# Mutating a minibinder against a Paludibacter TIGR03067 domain protein

The surface this binder covers is a set of β-strands rich in methionine, phenylalanine and leucine, bordered by loops with plenty of glycine and proline. It belongs to a TIGR03067 domain-containing protein from Paludibacter.

Target sequence: MKTLASVAFMLLFALQAYAGKVDGTWKATFGAPDGGQGMEMTFKFATDGDKVTGSIATPQGDMPISNGKITETGFTFEIDFNGTTMKNTGTFKDDDTITLKAEGMPAPDGQDNPGLVLKRQK

Starting minibinder, 91 residues: SEKKLKKKYLRIFKKLAKLFAKRFPGNEFDFSGLDIDDDDDVSDEEIKNLSGDDLRNSIKYYEQAVGVNSEEFRKKISLLMWYAANYFQRN

Folding the sequences together gives this model.
């Protein structure tokens, strides 16, 4: 019984550690790396067990995410619109930096898509 | 002039919308009834170098030109913005 409880605690602790990394508000700015005004997107993520919920805010409105989940390498979620599903994969560069890549979006010139860099907001 | 500025941004939006619809068929934007000349081309290079202001203005001028503000339309614009963010390379 103690051995089973110890294994369950270790699994719960590992899950909480991964879930805690994704929680919060994150921001990406594109189109103005050196000092012009850019376009901002705000990402809000929350976890409930291994599920990830949240939204993406743009100046035009919010888009809810769907089917979000914690993975061994970070997390994934989907954006569903008008019969189209776009899967997204987030990986942590560090505790305050996420790289977010949409599936099926290679770089325009045939190189790997470097992804969108999200910085944690305080 | 305001007319020249409007045509500039409508051309930019049309090019971006064509790239978007090529990637996501069935998500076309309507350009019928808009006064955009046939020889108004925006190159792929110009799209790759768009500022955030140019993107914002292109969307603004298109929205004003078509006068649509449905929830479905706003979601399609938001998806186009997501596409633009993923289309541009980041360092």
């Amino acid at each position: 019984m103690k051995t089973l409880a110890s294994v369950a605690f270790m699994l719960l602790f590992a899950l909480q550690a991964y879930a805690g990394k994704v929680d919060g508000t994150w921001k990406a700015t594109f189109g103005a790396p050196d000092g012009g005004q850019g376009m901002e997107m705000t990402f809000k993520f929350a976890t409930d067990g291994d599920k990830v919920t949240g939204s993406i805010a743009t100046p035009q409105g919010d888009m809810p995410i769907s089917n979000g989940k914690i993975t061994e390498t970070g997390f994934t979620f989907e954006i569903d619109f008008n019969g189209t599903t776009m899967k997204n994969t987030g990986t942590f560069k560090d505790d305050d930096t996420i790289t977010l890549k949409a599936e099926g979006m290679p770089a325009p010139d045939g190189q790997d898509n470097p992804g969108l860099v999200l910085k944690r907001q305080k | 002039s305001e007319k020249k500025l409007k045509k500039k941004y409508l051309r930019i939006f049309k090019k971006l919308a064509k790239l978007f619809a090529k990637r996501f068929p069935g998500n076309e934007f309507d350009f019928s009834g808009l006064d955009i000349d046939d020889d108004d081309d925006v190159s792929d290079e110009e799209i790759k170098n768009l500022s955030g202001d140019d993107l914002r203005n292109s969307i603004k001028y298109y929205e004003q030109a078509v006068g649509v503000n449905s929830e479905e339309f706003r979601k399609k614009i938001s998806l186009l913005m997501w596409y633009a963010a993923n289309y541009f390379q980041r360092n």

All structures and binding changes here come from a model's predictions for each variant, not from measurements. Each round mutates the running best, initially the starting design.

## Round 1: G52L/S78L

Binder G52, in helix 3, makes a backbone hydrogen bond with target G31. S78, in helix 4, hydrogen-bonds to target T58 and lies against M63. Given both leucines, the binder will likely bind far worse.

The model finds no convincing placement for this variant, so there are no new contacts to read. Either site may lack room for leucine, but their effects can't be separated.

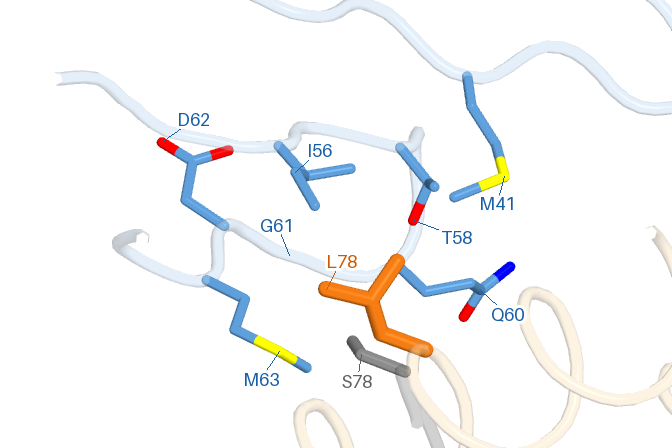
S78L near target T58, G61 and M63, with the old side chain gray, the new one orange and target residues blue. Here and below, any dashes link polar atoms that lie close in one sampled model; only those that persist from model to model count as bonds in the text.

## Round 2: N27Q

Binder N27 sits in a loop against target F81. Lengthening it to glutamine seems to leave predicted affinity intact.

Q27 touches the same ring, and binder E72 gains a hydrogen bond to target N82. The two amides probably do much the same job here, and the starting design stays.

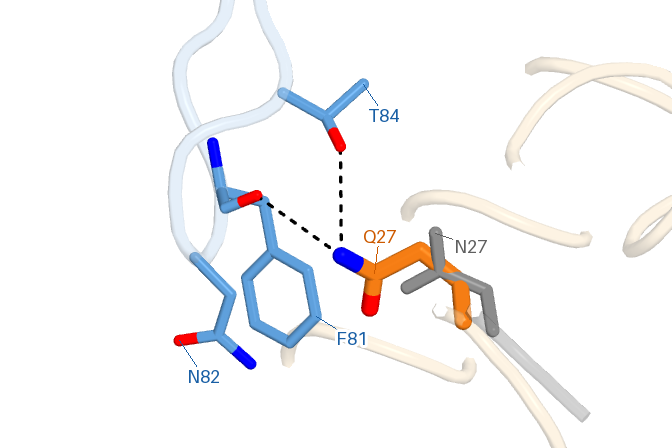
N27Q beside target F81, N82 and T84.

## Round 3: W82L

Binder W82 reaches from helix 4 onto the target's strands, touching M41, F43, I79, M86, N88, L100 and L116. The modelled interface after W82L is plausibly more stable, and this becomes the running best.

Leucine keeps target M41, F43 and M86, while binder Y87 gains target P106 and A107. A smaller hydrophobic side chain may let the helix settle better while still covering this greasy patch.

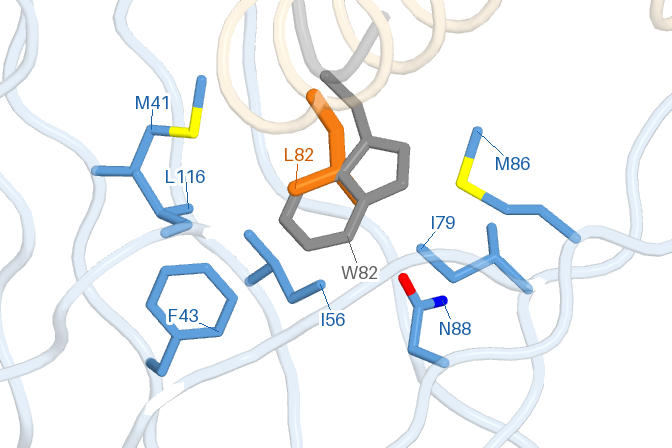
W82L among target M41, F43, I79 and M86.

## Round 4: K76R

Binder K76, in helix 4, rests against target F81. Predicted binding by the K76R variant resembles that of the running best, so lysine stays.

Arginine meets the same ring, presumably because both side chains offer a long aliphatic stem. Hydrogen bonds come and go elsewhere without net benefit.

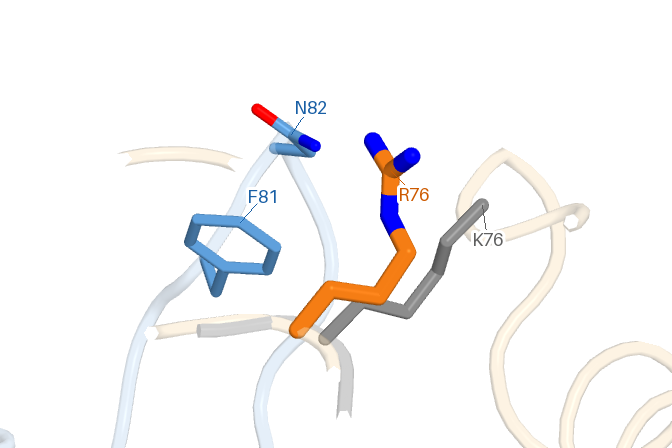
K76R next to target F81 and N82.

## Round 5: L55P

Binder L55, in helix 3, covers target F30 and M39. The prediction for L55P: a worse binder.

Proline holds no consistent contact with the target. The likely cost is lost hydrophobic packing, and proline, lacking a backbone NH, may also disturb the helix.

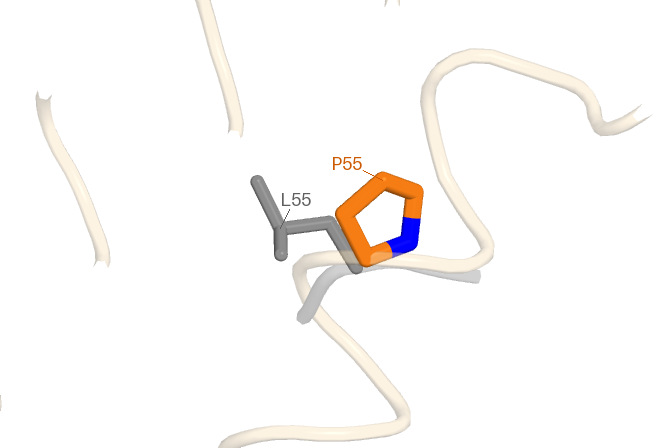
L55P, with the old binder overlaid on the new pose and no target residue close enough to draw.

## Round 6: F88Y

Binder F88, late in helix 4, touches target F30. If the binder is given F88Y, it is expected to bind no differently.

Tyrosine keeps that contact, suggesting that the ring does the work and the hydroxyl adds little. Phenylalanine stays.

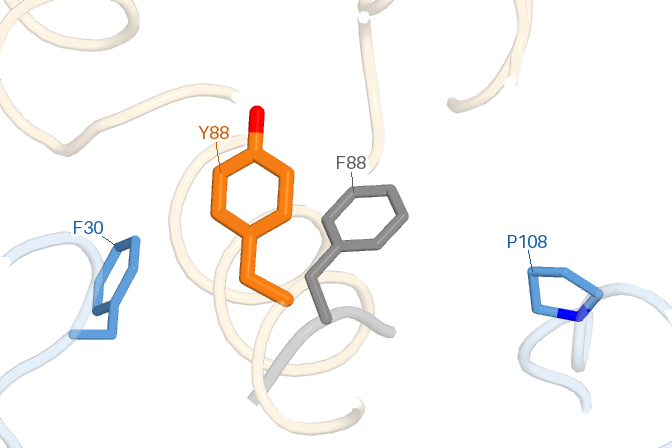
F88Y with target F30 and P108.

## Round 7: R90K

Binder R90, in the terminal loop, only grazes target Q111 and P114. R90K seems to leave computed affinity unchanged and is not kept.

Lysine finds no lasting partner, as might be expected at the fringe of an interface.

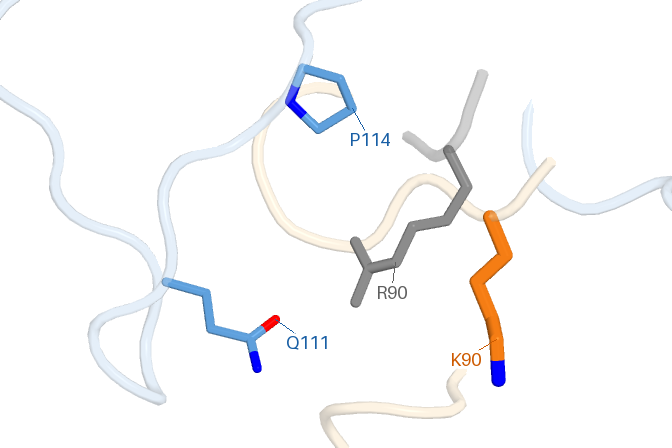
R90K near target Q111 and P114.

## Round 8: E63M

Binder E63, in helix 3, hydrogen-bonds to target Q60. The predicted interface after E63M is plausibly less stable.

Methionine still touches Q60 but loses the hydrogen bond, and binder M81 loses target P59. A new bond from binder D53 to the target's G38 backbone apparently doesn't compensate. This spot probably prefers a good hydrogen-bond acceptor.

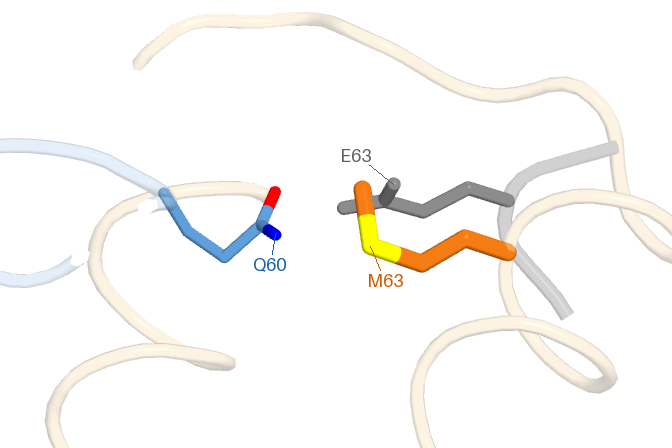
E63M beside target Q60.

## Round 9: N27Q/N86Q

Binder N27 now touches target F81 and hydrogen-bonds to T84. Binder N86, in helix 4, bonds to the target's A102 backbone and contacts M105. Modelled binding by the double mutant surpasses that of the running best, and both mutations are carried forward.

Q27 keeps its contacts and adds packing against target T84. Q86 retains the A102 bond, reaches target L116, and adds a hydrogen bond to N88 and a backbone bond with G115. The longer amide plausibly reaches polar partners that asparagine cannot. N27Q alone was neutral on an earlier design, which points toward N86Q, though the pair may act together.

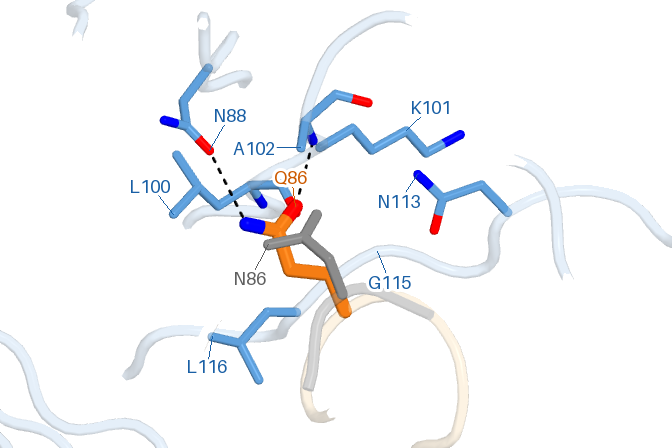
N86Q among target N88, A102, G115 and L116.

## Round 10: Q27V/L82S

Binder Q27 lies against target F81 and T84, hydrogen-bonding to the latter, while L82 covers target M41, F43 and M86. The prediction for Q27V/L82S: a far worse binder.

Valine keeps the packing without the hydrogen bond, and serine only brushes the hydrophobic patch. Leaving that patch unfilled beside a hydroxyl is a plausible cause, although this round doesn't isolate it.

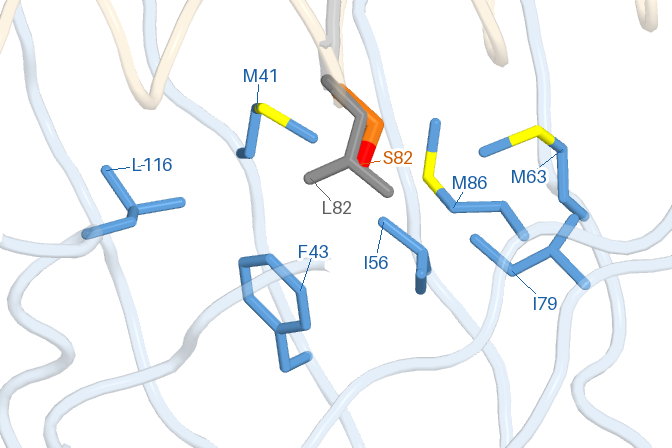
L82S facing target M41, F43, I79 and M86.

## Round 11: L19W

Binder L19, in helix 1, has no regular contact with the target. With L19W, the binder will likely bind no differently, according to the model.

Tryptophan reaches target P108, but binder Q86 trades its bond to target N88 for one to N113. The changes may offset each other, and leucine stays.

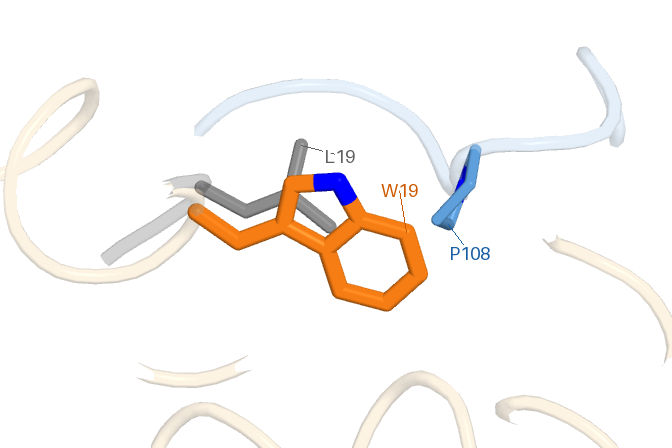
L19W near target P108.

## Round 12: R90Y

In the running best, binder R90 has no settled target partner. R90Y seems to leave predicted affinity where it was and is dropped.

Tyrosine skims target P108, N113 and P114, probably too loosely to bury much of its ring.

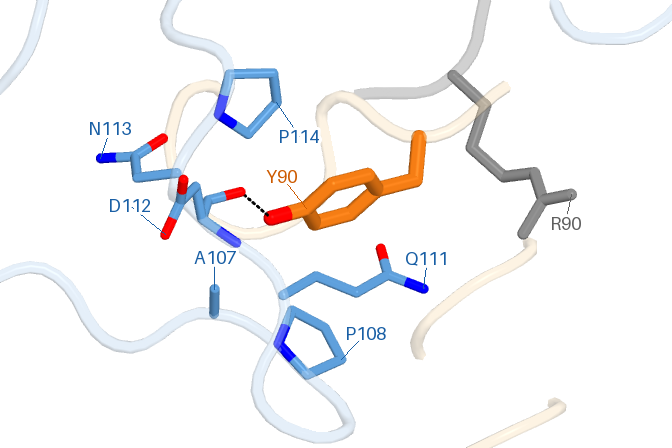
R90Y near target P108, N113 and P114.

## Round 13: Q27I

Binder Q27 still contacts target F81 and hydrogen-bonds to T84. The computed interface after Q27I is plausibly as stable as before, so glutamine remains.

Isoleucine touches both residues without the hydrogen bond, which therefore looks dispensable. Since isoleucine resembles valine, this strengthens the suspicion that L82S caused the loss in round 10.

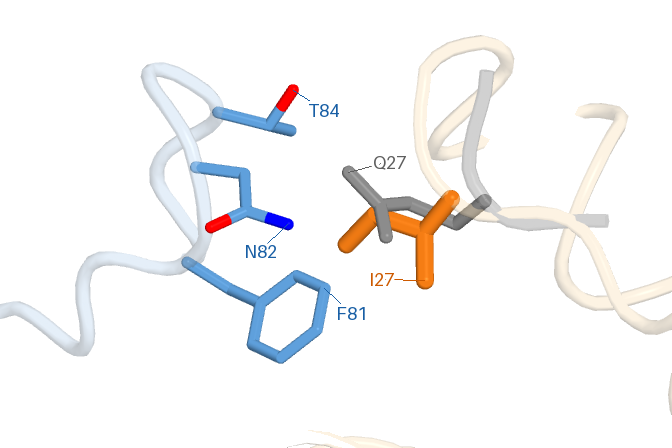
Q27I beside target F81, N82 and T84.

## Round 14: M81F

Binder M81, in helix 4, lies against target M39 and Q60. Predicted binding by the M81F variant surpasses that of the running best, and it takes over.

The ring contacts target F30 and M39. Binder L50 and G52 gain backbone hydrogen bonds with target A32 and Q37, respectively, and binder Y83 reaches target M86. The benefit may come from how the surrounding interface settles once methionine is replaced, as much as from the ring itself.

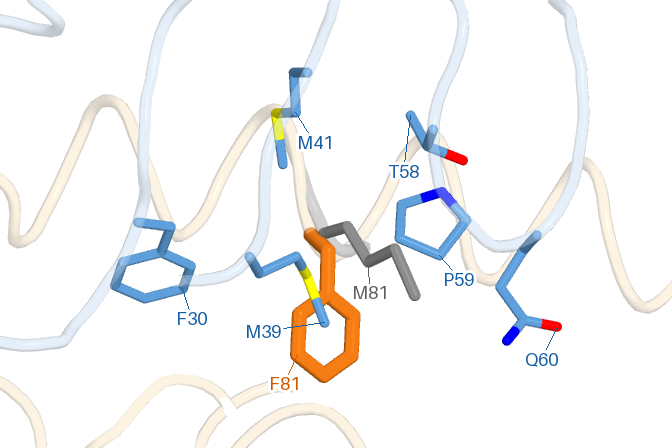
M81F among target F30, M39, M41 and Q60.

## Round 15: Q86F

Binder Q86 hydrogen-bonds to target N88 and the A102 backbone, surrounded by L100, K101, M105 and L116. The prediction for Q86F: a far worse binder.

Phenylalanine packs widely but makes neither bond. Across the interface, binder L50, G52 and R56 also lose their bonds to the target's backbone. The ring probably buries polar groups without satisfying them, and its bulk may shift the binder.

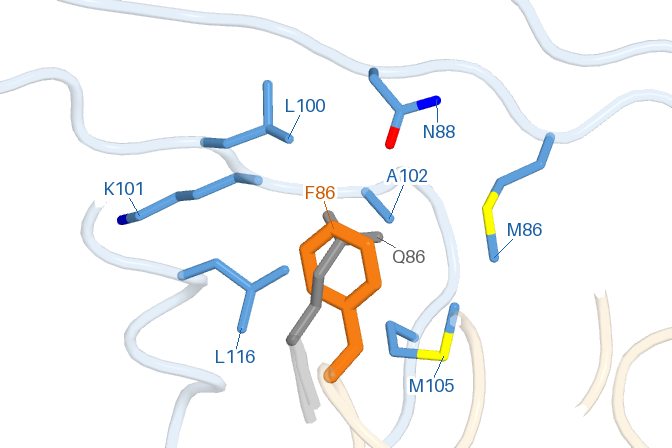
Q86F among target N88, L100, A102 and M105.

## Round 16: I77N/F81S

In the binder's helix 4, I77 touches target Q60 and F81 touches target F30 and M39. Given I77N/F81S, the binder is expected to bind about as well as before, so neither mutation is kept.

N77 still meets target Q60, while S81 hydrogen-bonds to it and touches M39. Bonds to the target's A32 and Q37 backbone give way to bonds with G31 and G38. New polar contacts may offset the lost ring, though the two mutations can't be judged separately.

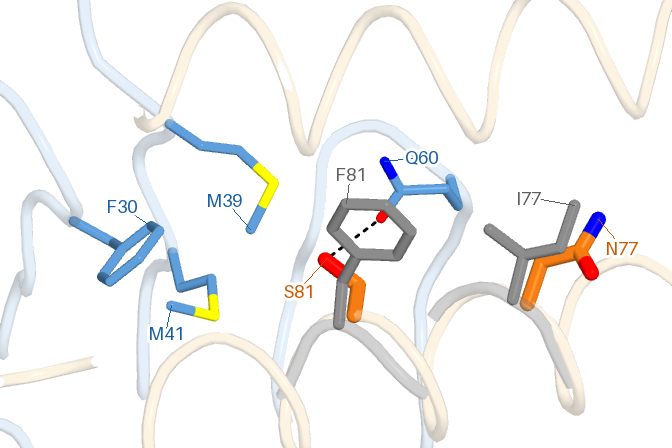
F81S and I77N with target F30, M39, M41 and Q60.

## The resulting design: N27Q/M81F/W82L/N86Q

The best design overall comes from round 14 and is predicted to bind far better than the start, with a confidently modelled interface.

Final sequence: SEKKLKKKYLRIFKKLAKLFAKRFPGQEFDFSGLDIDDDDDVSDEEIKNLSGDDLRNSIKYYEQAVGVNSEEFRKKISLLFLYAAQYFQRN

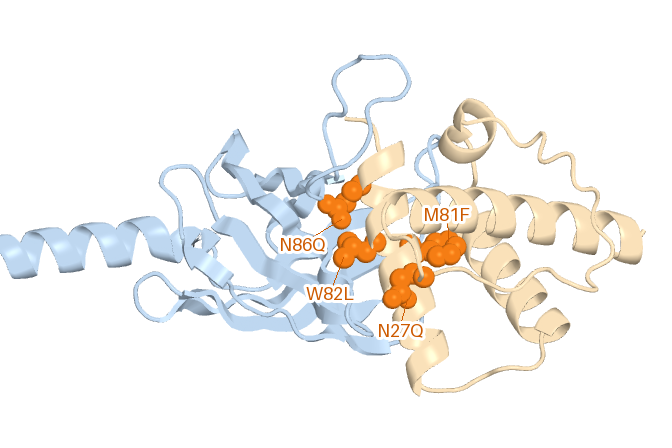
The final complex, with the target pale blue, the binder pale orange and side chains that differ from the start as orange spheres.

## What this target wants

The predictions favor an interface carried by binder helix 4. Position 82 does best with a medium hydrophobic side chain against target M41 and F43, with leucine ahead of tryptophan. Position 86 suits glutamine, whose amide reaches target N88 and the A102 backbone. At binder position 81, phenylalanine beats methionine, although serine paired with N77 does about as well.

Around that core, the model favors keeping binder L55 on target F30 and M39, and binder E63 bonded to target Q60. Binder positions 19, 27, 76, 88 and 90 tolerate the single mutations tried without improving.

The changes to avoid are proline at 55, methionine at 63, phenylalanine at 86, leucines at 52 and 78 together, and probably a small polar residue at 82. Even on this largely hydrophobic surface, the predictions favor fit and satisfied polar groups over added bulk.